Researcher: The target is a pyridoxamine 5'-phosphate oxidase family protein from Hyphomicrobium sp.: MEEALRAKILDLLSSQHLMTLATIRPDGYPQATTVNYINDGLTVYFATDAASQKVANITLNNKVSIAITSQTEDFYRLSGLSMSGVARRILEKHIADEIVLRLFSTLPQSKRYVPHDPERLAVYLITPVAMALVDYASGFGKRCLVEL

The starting binder is a nanobody, numbered sequentially along its chain: QVQLVESGGGLVQAGGSLRLSCAVSGRTRFLQMMGWFRQAPGKEREFVAGILVVSGRTYVADSAKGRFTISRDNAKNSVYLQMDSLKPEDTALYYCAAGFTGRSSAISDPEYYKYWGQGTQVTVSS

Co-folded model of the target and the binder:
Amino acid sequence: MEEALRAKILDLLSSQHLMTLATIRPDGYPQATTVNYINDGLTVYFATDAASQKVANITLNNKVSIAITSQTEDFYRLSGLSMSGVARRILEKHIADEIVLRLFSTLPQSKRYVPHDPERLAVYLITPVAMALVDYASGFGKRCLVEL
Amino acid sequence: QVQLVESGGGLVQAGGSLRLSCAVSGRTRFLQMMGWFRQAPGKEREFVAGILVVSGRTYVADSAKGRFTISRDNAKNSVYLQMDSLKPEDTALYYCAAGFTGRSSAISDPEYYKYWGQGTQVTVSS
């Protein structure tokens, strides 16, 4: 991967906190949900209710996709990342607890603290297999000017 | 697991300069933003300047624009606040802080900073 492309992907991952996560239901329909995430390089982490449909889907098929878009930090420069990856549940309690703490740190303190119970939360990492970065400002015609 | 230690505070005359340093140690890999906040007696803690770790973009509060500059030295694992043209109203306890989010909209909000230093006193005499 070219260094400039890697830098753009890492900038997008580190600057956002919500992603659309796509999983495959047992009946074959995709399920798309919004989840809070953090990254470590290109690896993405999230937590969800252990009884959720997402957990059931991933248990049967660990191939997932995510979508992340820039949120208005540049009102007229939209970029987006699509990533196919493999989800793995983190069972090591110390590691899972650290990821949950980092996830809560992406939210303001007024929205903090959902009690962590190992039986209530499933913590996952997603290892990327393929990625596509779309930068509409660089490749889609008209320039828009914004006064901030 | 992350420790922040500020230094460089002191007494300085109005119009003078100071450079604050923040030594960052521990598990720093996941830090995505660093910031300086200050608190004068009887006032709320306020944002002074911040830097996003990945992009290097910097943000400075309106009260400090043109006078204060934040920078980061990855090799020394340090964050700096250069303070020029100091005024008596800059007198405060200055805190270094670090957080896990790289969201620029969060840079000025102390609720997004997980780790805080003990503070270093800056006193500007008239």
């Amino acid at each position: 991967m070219e260094e400039a492309l890697r830098a753009k992907i890492l900038d997008l991952l580190s600057s956002q906190h919500l992603m659309t996560l796509a999983t495959i239901r047992p009946d074959g329909y995709p399920q798309a949900t919004t989840v809070n995430y953090i990254n470590d390089g290109l690896t993405v982490y999230f937590a969800t209710d252990a009884a959720s449909q997402k957990v059931a889907n991933i248990t049967l098929n660990n191939k997932v996709s995510i979508a992340i878009t820039s949120q208005t930090e540049d009102f007229y420069r939209l970029s987006g990342l699509s990533m196919s990856g493999v989800a793995r549940r983190i069972l090591e309690k110390h590691i899972a607890d650290e990821i949950v703490l980092r996830l809560f740190s992406t939210l303001p303190q007024s929205k903090r603290y959902v009690p962590h119970d190992p039986e209530r939360l499933a913590v996952y990492l997603i290892t990327p297999v393929a990625m596509a970065l779309v930068d509409y400002a660089s490749g889609f015609g008209k320039r828009c000017l914004v006064e901030l | 697991q992350v420790q922040l230690v500020e230094s460089g505070g002191g007494l300085v005359q109005a119009g003078g300069s100071l450079r604050l340093s923040c030594a960052v140690s521990g598990r720093t890999r996941f830090l995505q933003m660093m910031g300086w906040f200050r608190q004068a007696p009887g006032k709320e803690r306020e944002f002074v300047a911040g830097i996003l770790v990945v992009s290097g973009r910097t943000y400075v509060a309106d009260s400090a624009k043109g006078r204060f500059t934040i920078s980061r030295d990855n090799a020394k694992n340090s964050v700096y606040l250069q303070m020029d043209s100091l005024k008596p109203e800059d007198t405060a306890l200055y805190y270094c802080a670090a957080g896990f989010t790289g969201r620029s909209s969060a840079i000025s909000d102390p609720e997004y900073y997980k780790y805080w230093g003990q503070g270093t006193q800056v006193t500007v005499s008239s």

Where do they meet?

Modeller: The site spans the target's helical residues L10 to S15 and parts of E98 to S110, the strand at I38 to D40, and loop residues H17, L107 and P108. All structures here are computed, and each effect comes from comparing predicted interfaces, not from measurement.

Researcher: Suppose I say that R103Y, in CDR3, impairs recognition of the target. True?

Modeller: True, predicted recognition is severely impaired. The binder's R103 lies against target H17 and hydrogen-bonds to it and to the T106 backbone. With tyrosine no reliable pose emerges, perhaps because a rigid ring cannot bridge both.

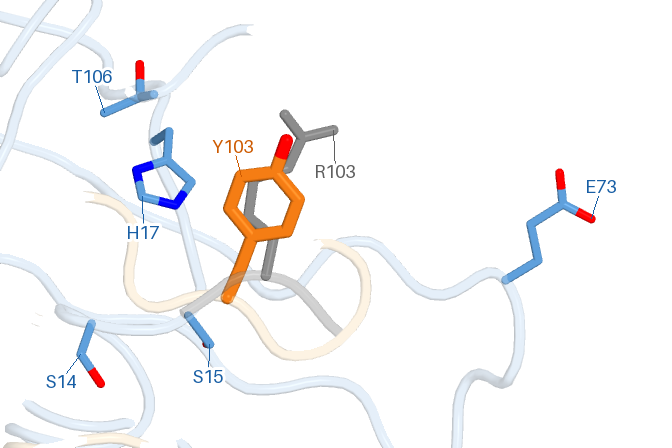
R103Y near target S15, H17 and T106, with the old side chain gray, the new one orange and target residues blue. Throughout, dashed lines are the polar contacts of just the one model drawn; some don't hold up in repeat predictions, and the text doesn't count them.

Researcher: Does E111R, also in CDR3, damage the interface?

Modeller: Yes, binding likely suffers. E111 rests against target P108 and Q109, and the mutant cannot be placed with confidence. Repulsion from the target's nearby R112 is one possible cause.

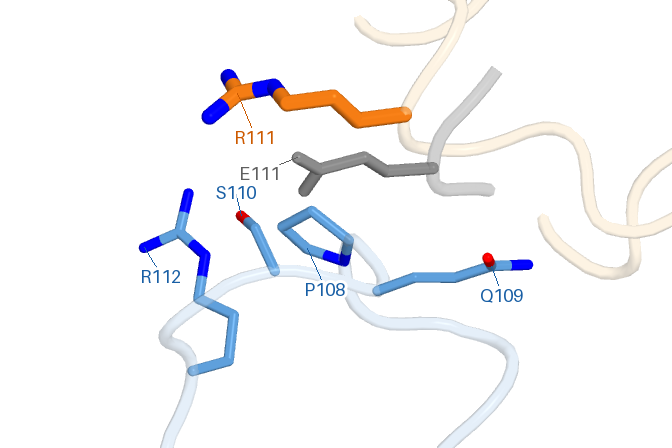
E111R beside target P108, Q109 and R112.

Researcher: Does the CDR3 mutant T101V outperform the parent?

Modeller: No, it is predicted to underperform badly. T101 only grazes target S14 and T106, yet valine leaves the pose uncertain. The two are similar in size, so the hydroxyl may matter, though the contacts don't show how.

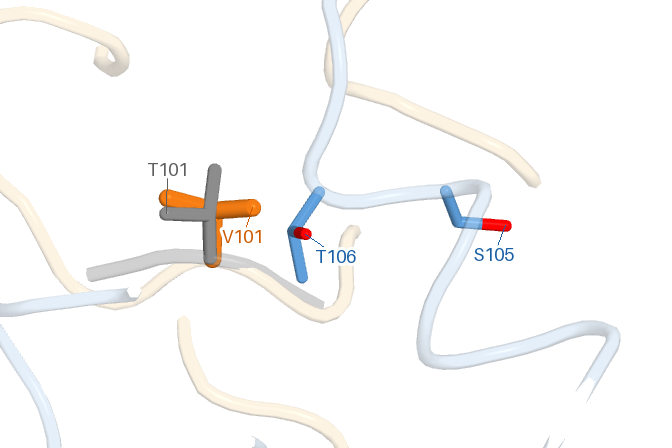
T101V near target S105 and T106.

Researcher: R27K, in CDR1, would impair recognition. Is that so?

Modeller: No, predicted recognition stays steady. R27 forms a salt bridge with target E98, while lysine finds no lasting partner, so that bridge seems dispensable.

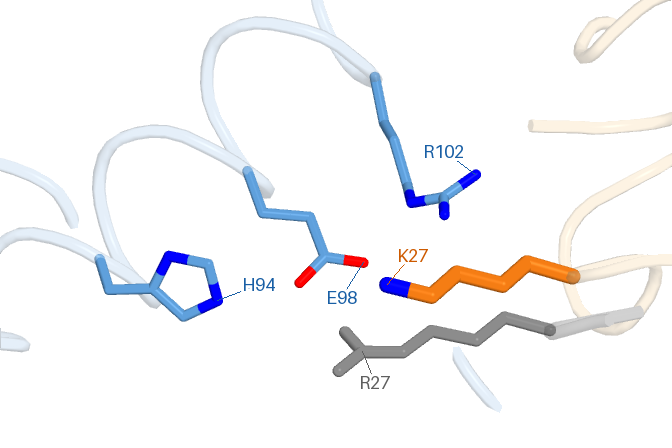
R27K near target H94, E98 and R102.

Researcher: Can you tell me whether R103H harms the interface?

Modeller: It does, and binding likely suffers greatly. As with tyrosine, no dependable pose remains. Both results suggest that spanning target H17 and T106 takes arginine's reach and hydrogen-bond donors.

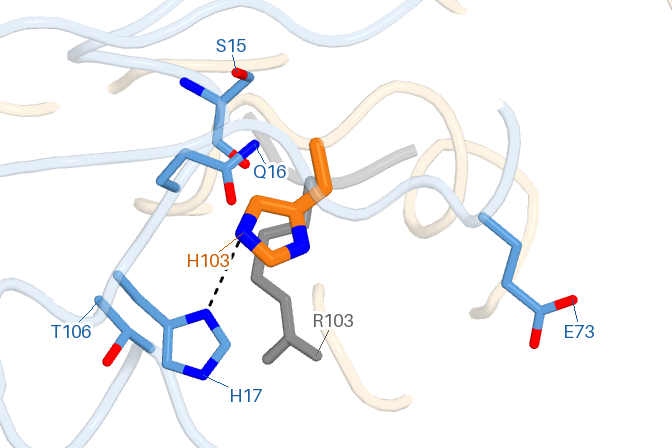
R103H near target H17, E73 and T106.

Researcher: Does Q32K, in CDR1, bind better than the parent?

Modeller: Yes, far better in the prediction, and it becomes the parent. Glutamine merely brushes target S14. Lysine settles against it and hydrogen-bonds to both the side chain and backbone of target N39. The binder's R29 gains a hydrogen bond to target Y45, and its F30 gains contact with I38 and N39, although its G102 loses a backbone bond to S14. Lysine's long chain and terminal amine appear to anchor CDR1 to the strand.

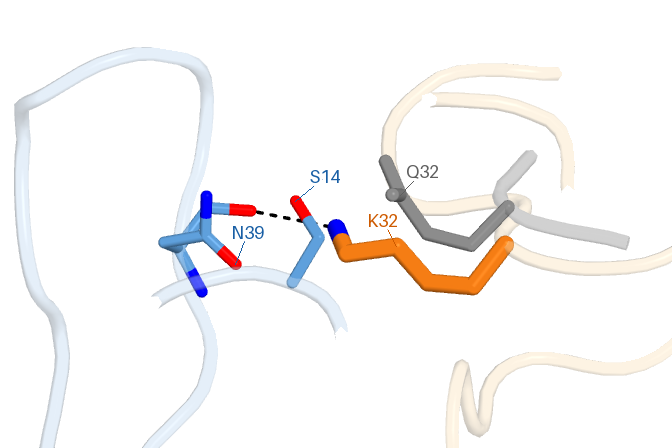
Q32K beside target S14 and N39.

Researcher: True or false: K32Y would impair recognition.

Modeller: True, and the predicted loss is large. Tyrosine keeps the contact with target S14 and the bond to the N39 backbone, but not the bond to its side chain. CDR3 regains its S14 bond but loses contacts with target S105, T106 and R112. The ring may be too bulky to replace lysine without shifting the binder.

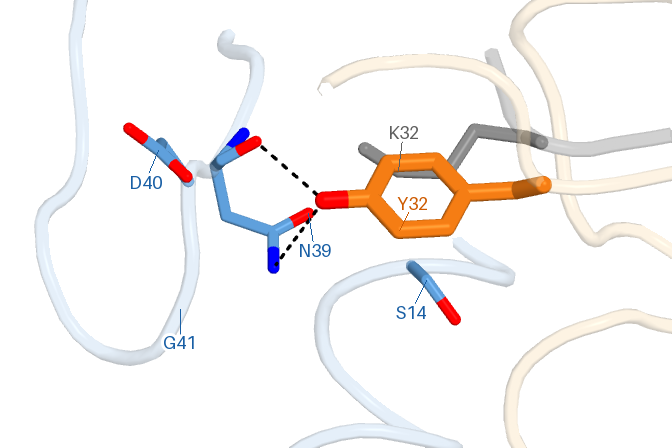
K32Y near target S14, N39 and D40.

Researcher: Is G102F, in CDR3, damaging to the interface?

Modeller: Yes, binding likely suffers heavily. The binder's G102 skims target S14 and S15, and phenylalanine yields no trustworthy pose. There may be no room for a ring, or the loop may need glycine's flexibility.

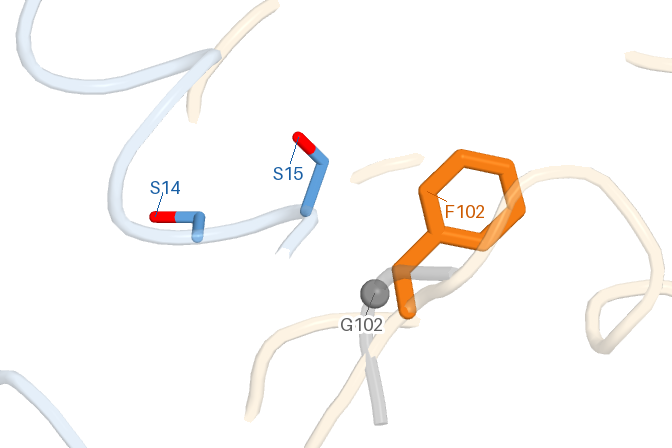
G102F beside target S14 and S15.

Researcher: Does R29K, in CDR1, beat the parent?

Modeller: No, it is expected to underperform. Lysine keeps the packing and salt bridge with target D40 but drops the hydrogen bond to Y45, and the binder's T101 slips off target T106. Arginine's broader head can apparently serve two partners at once.

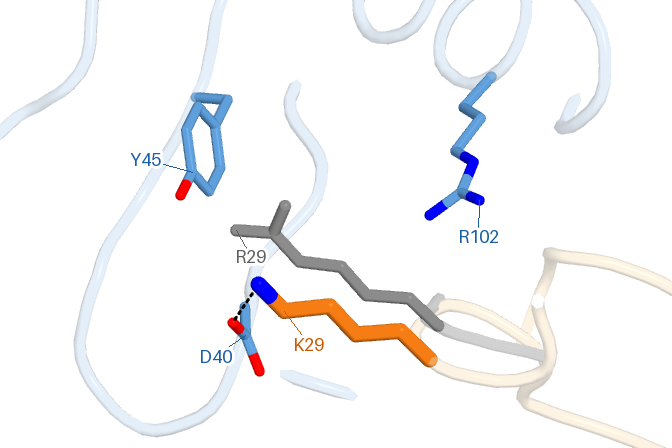
R29K near target D40, Y45 and R102.

Researcher: Would it be true that M34V, in CDR1, impairs recognition?

Modeller: No, predicted recognition improves, and the substitution is carried forward. Neither side chain holds a contact with the target, so the effect is presumably indirect, through how the loops sit. The binder's R103 and Y112 gain contacts with target T106 while its T101 loses one. Its bonds to target E98 and R112 also go, and its K114 nears the like-charged R112. These mixed shifts don't clearly explain the gain.

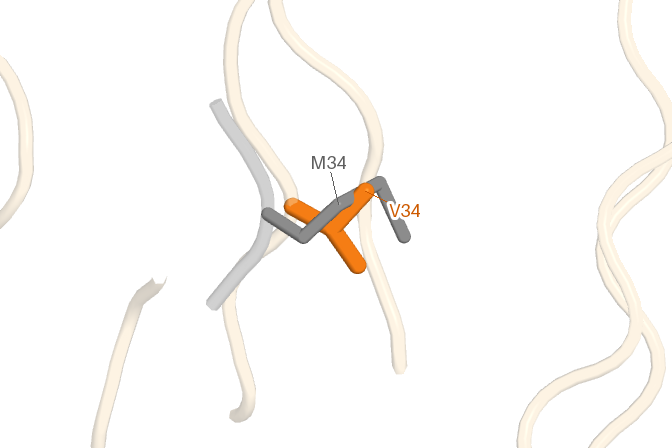
M34V, with no target residue close enough to draw.

Researcher: Could you say whether R57K, in CDR2, damages the interface?

Modeller: Binding likely holds, and the parent stays as it is. Lysine gives up arginine's salt bridge to target D11 and forms nothing stable instead. That pair may be too exposed to water to contribute much.

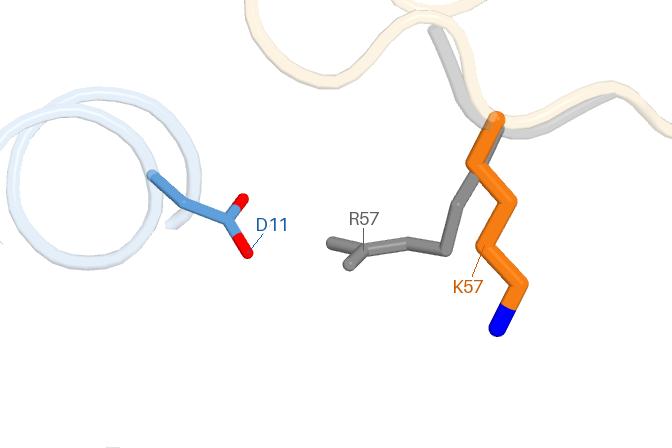
R57K beside target D11.

Researcher: Does the R29Y mutant outperform the parent?

Modeller: No, it underperforms in the prediction. Tyrosine leaves target D40 and Y45 and only brushes E98 and R102, while the binder's K32 loses its bond to the N39 side chain. Regained bonds to target E98 and S14 don't compensate. Both replacements of R29 lose the Y45 bond, which suggests it matters.

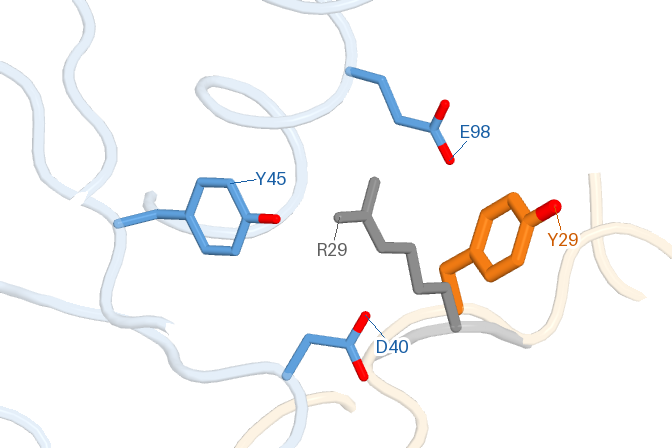
R29Y near target D40, Y45 and E98.

Researcher: F100W, in CDR3, would impair recognition. True?

Modeller: True, predicted recognition falls sharply. Tryptophan keeps phenylalanine's contacts with target R102 and S105 and adds L101. But the binder's R29 loses target Y45, its F30 loses I38 and N39, and its K32 comes close to the target's positive R102. The larger ring may lever CDR1 away from the strand.

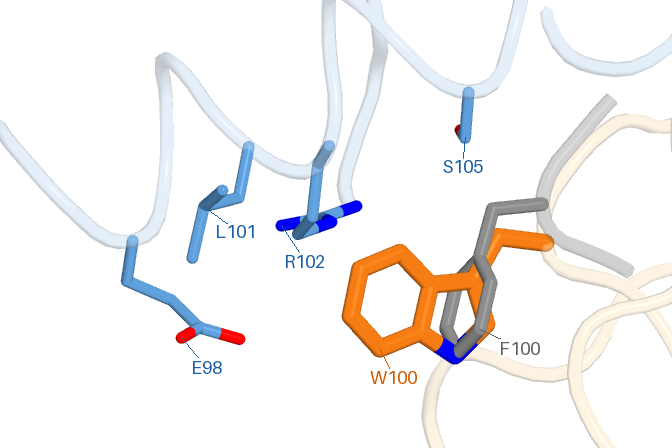
F100W near target L101, R102 and S105.

Researcher: Does V54Q, in CDR2, hurt the interface?

Modeller: Yes, binding likely suffers. Glutamine touches target L10 and S14 as valine does, but the binder's K32 no longer rests against S14. A compact nonpolar side chain probably suits the leucine better and leaves room for K32.

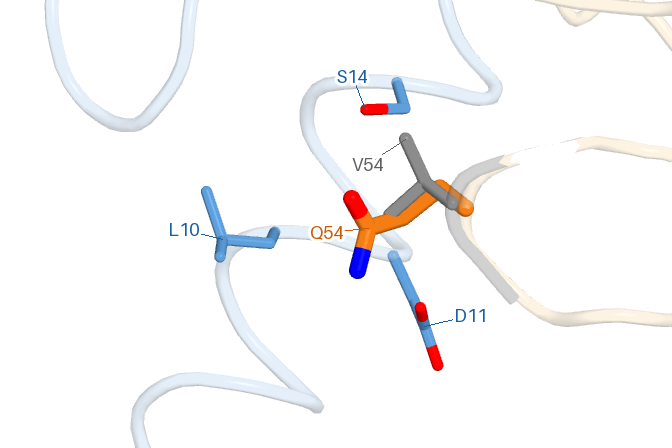
V54Q near target L10, D11 and S14.

Researcher: Does Y115M, in CDR3, do better than the parent?

Modeller: Yes, it is predicted to outperform, and it becomes the parent. Tyrosine lightly touches target L101 and R102, whereas methionine makes no persistent contact. The binder's K114 now lies against target S105 and hydrogen-bonds to the L107 backbone, and its R27 regains the E98 bridge. Removing the ring may let the neighbouring lysine settle in.

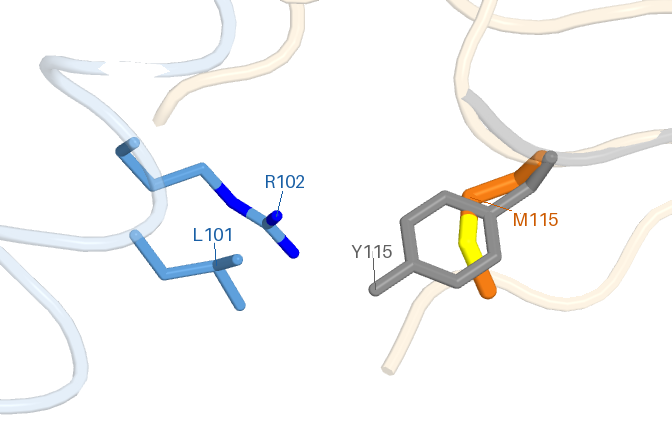
Y115M near target L101 and R102.

Researcher: If I say F100Q impairs recognition, is that true?

Modeller: True, it is greatly impaired in the prediction. Glutamine keeps contact with target R102 and S105 and hydrogen-bonds to both, and the binder's Y113 gains a backbone bond to target Q109. The contacts alone don't explain the loss. Taken with tryptophan, it suggests this spot prefers a nonpolar ring of phenylalanine's size.

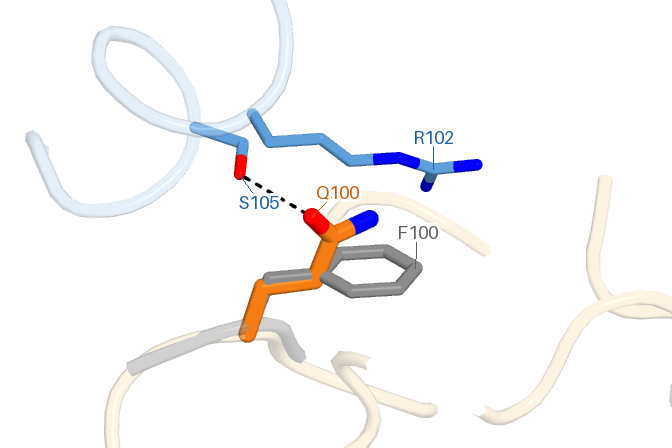
F100Q beside target R102 and S105.

Researcher: Which design comes out best overall?

Modeller: Q32K/M34V/Y115M, which has a confidently modelled interface and is predicted to bind far better than the start: QVQLVESGGGLVQAGGSLRLSCAVSGRTRFLKMVGWFRQAPGKEREFVAGILVVSGRTYVADSAKGRFTISRDNAKNSVYLQMDSLKPEDTALYYCAAGFTGRSSAISDPEYYKMWGQGTQVTVSS

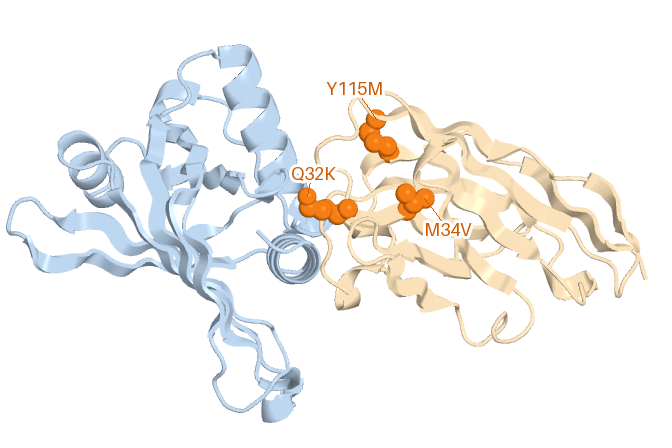
The final complex, with the target pale blue, the binder pale orange and the substituted side chains as orange spheres.

Researcher: What does this target want from a binder?

Modeller: At the target's strand, the predictions favor lysine at binder position 32 for N39 and arginine at 29 for D40 and Y45, with the binder's F30 packed alongside. They favor a compact valine at 54 against target L10 and S14.

In CDR3 they favor phenylalanine at 100 against target R102 and S105, threonine at 101, glycine at 102, and arginine at 103 to link target H17 and T106. The binder's E111, Y112 and K114 cover the target from S105 to S110. Valine at 34 and methionine at 115 seem to help indirectly, while the salt bridges from 27 and 57 appear optional.

The predictions argue against rings at binder positions 29, 32, 102 and 103, a larger or polar residue at 100, glutamine at 54 and arginine at 111. Even near matches, valine at 101 and lysine at 29, weaken predicted binding.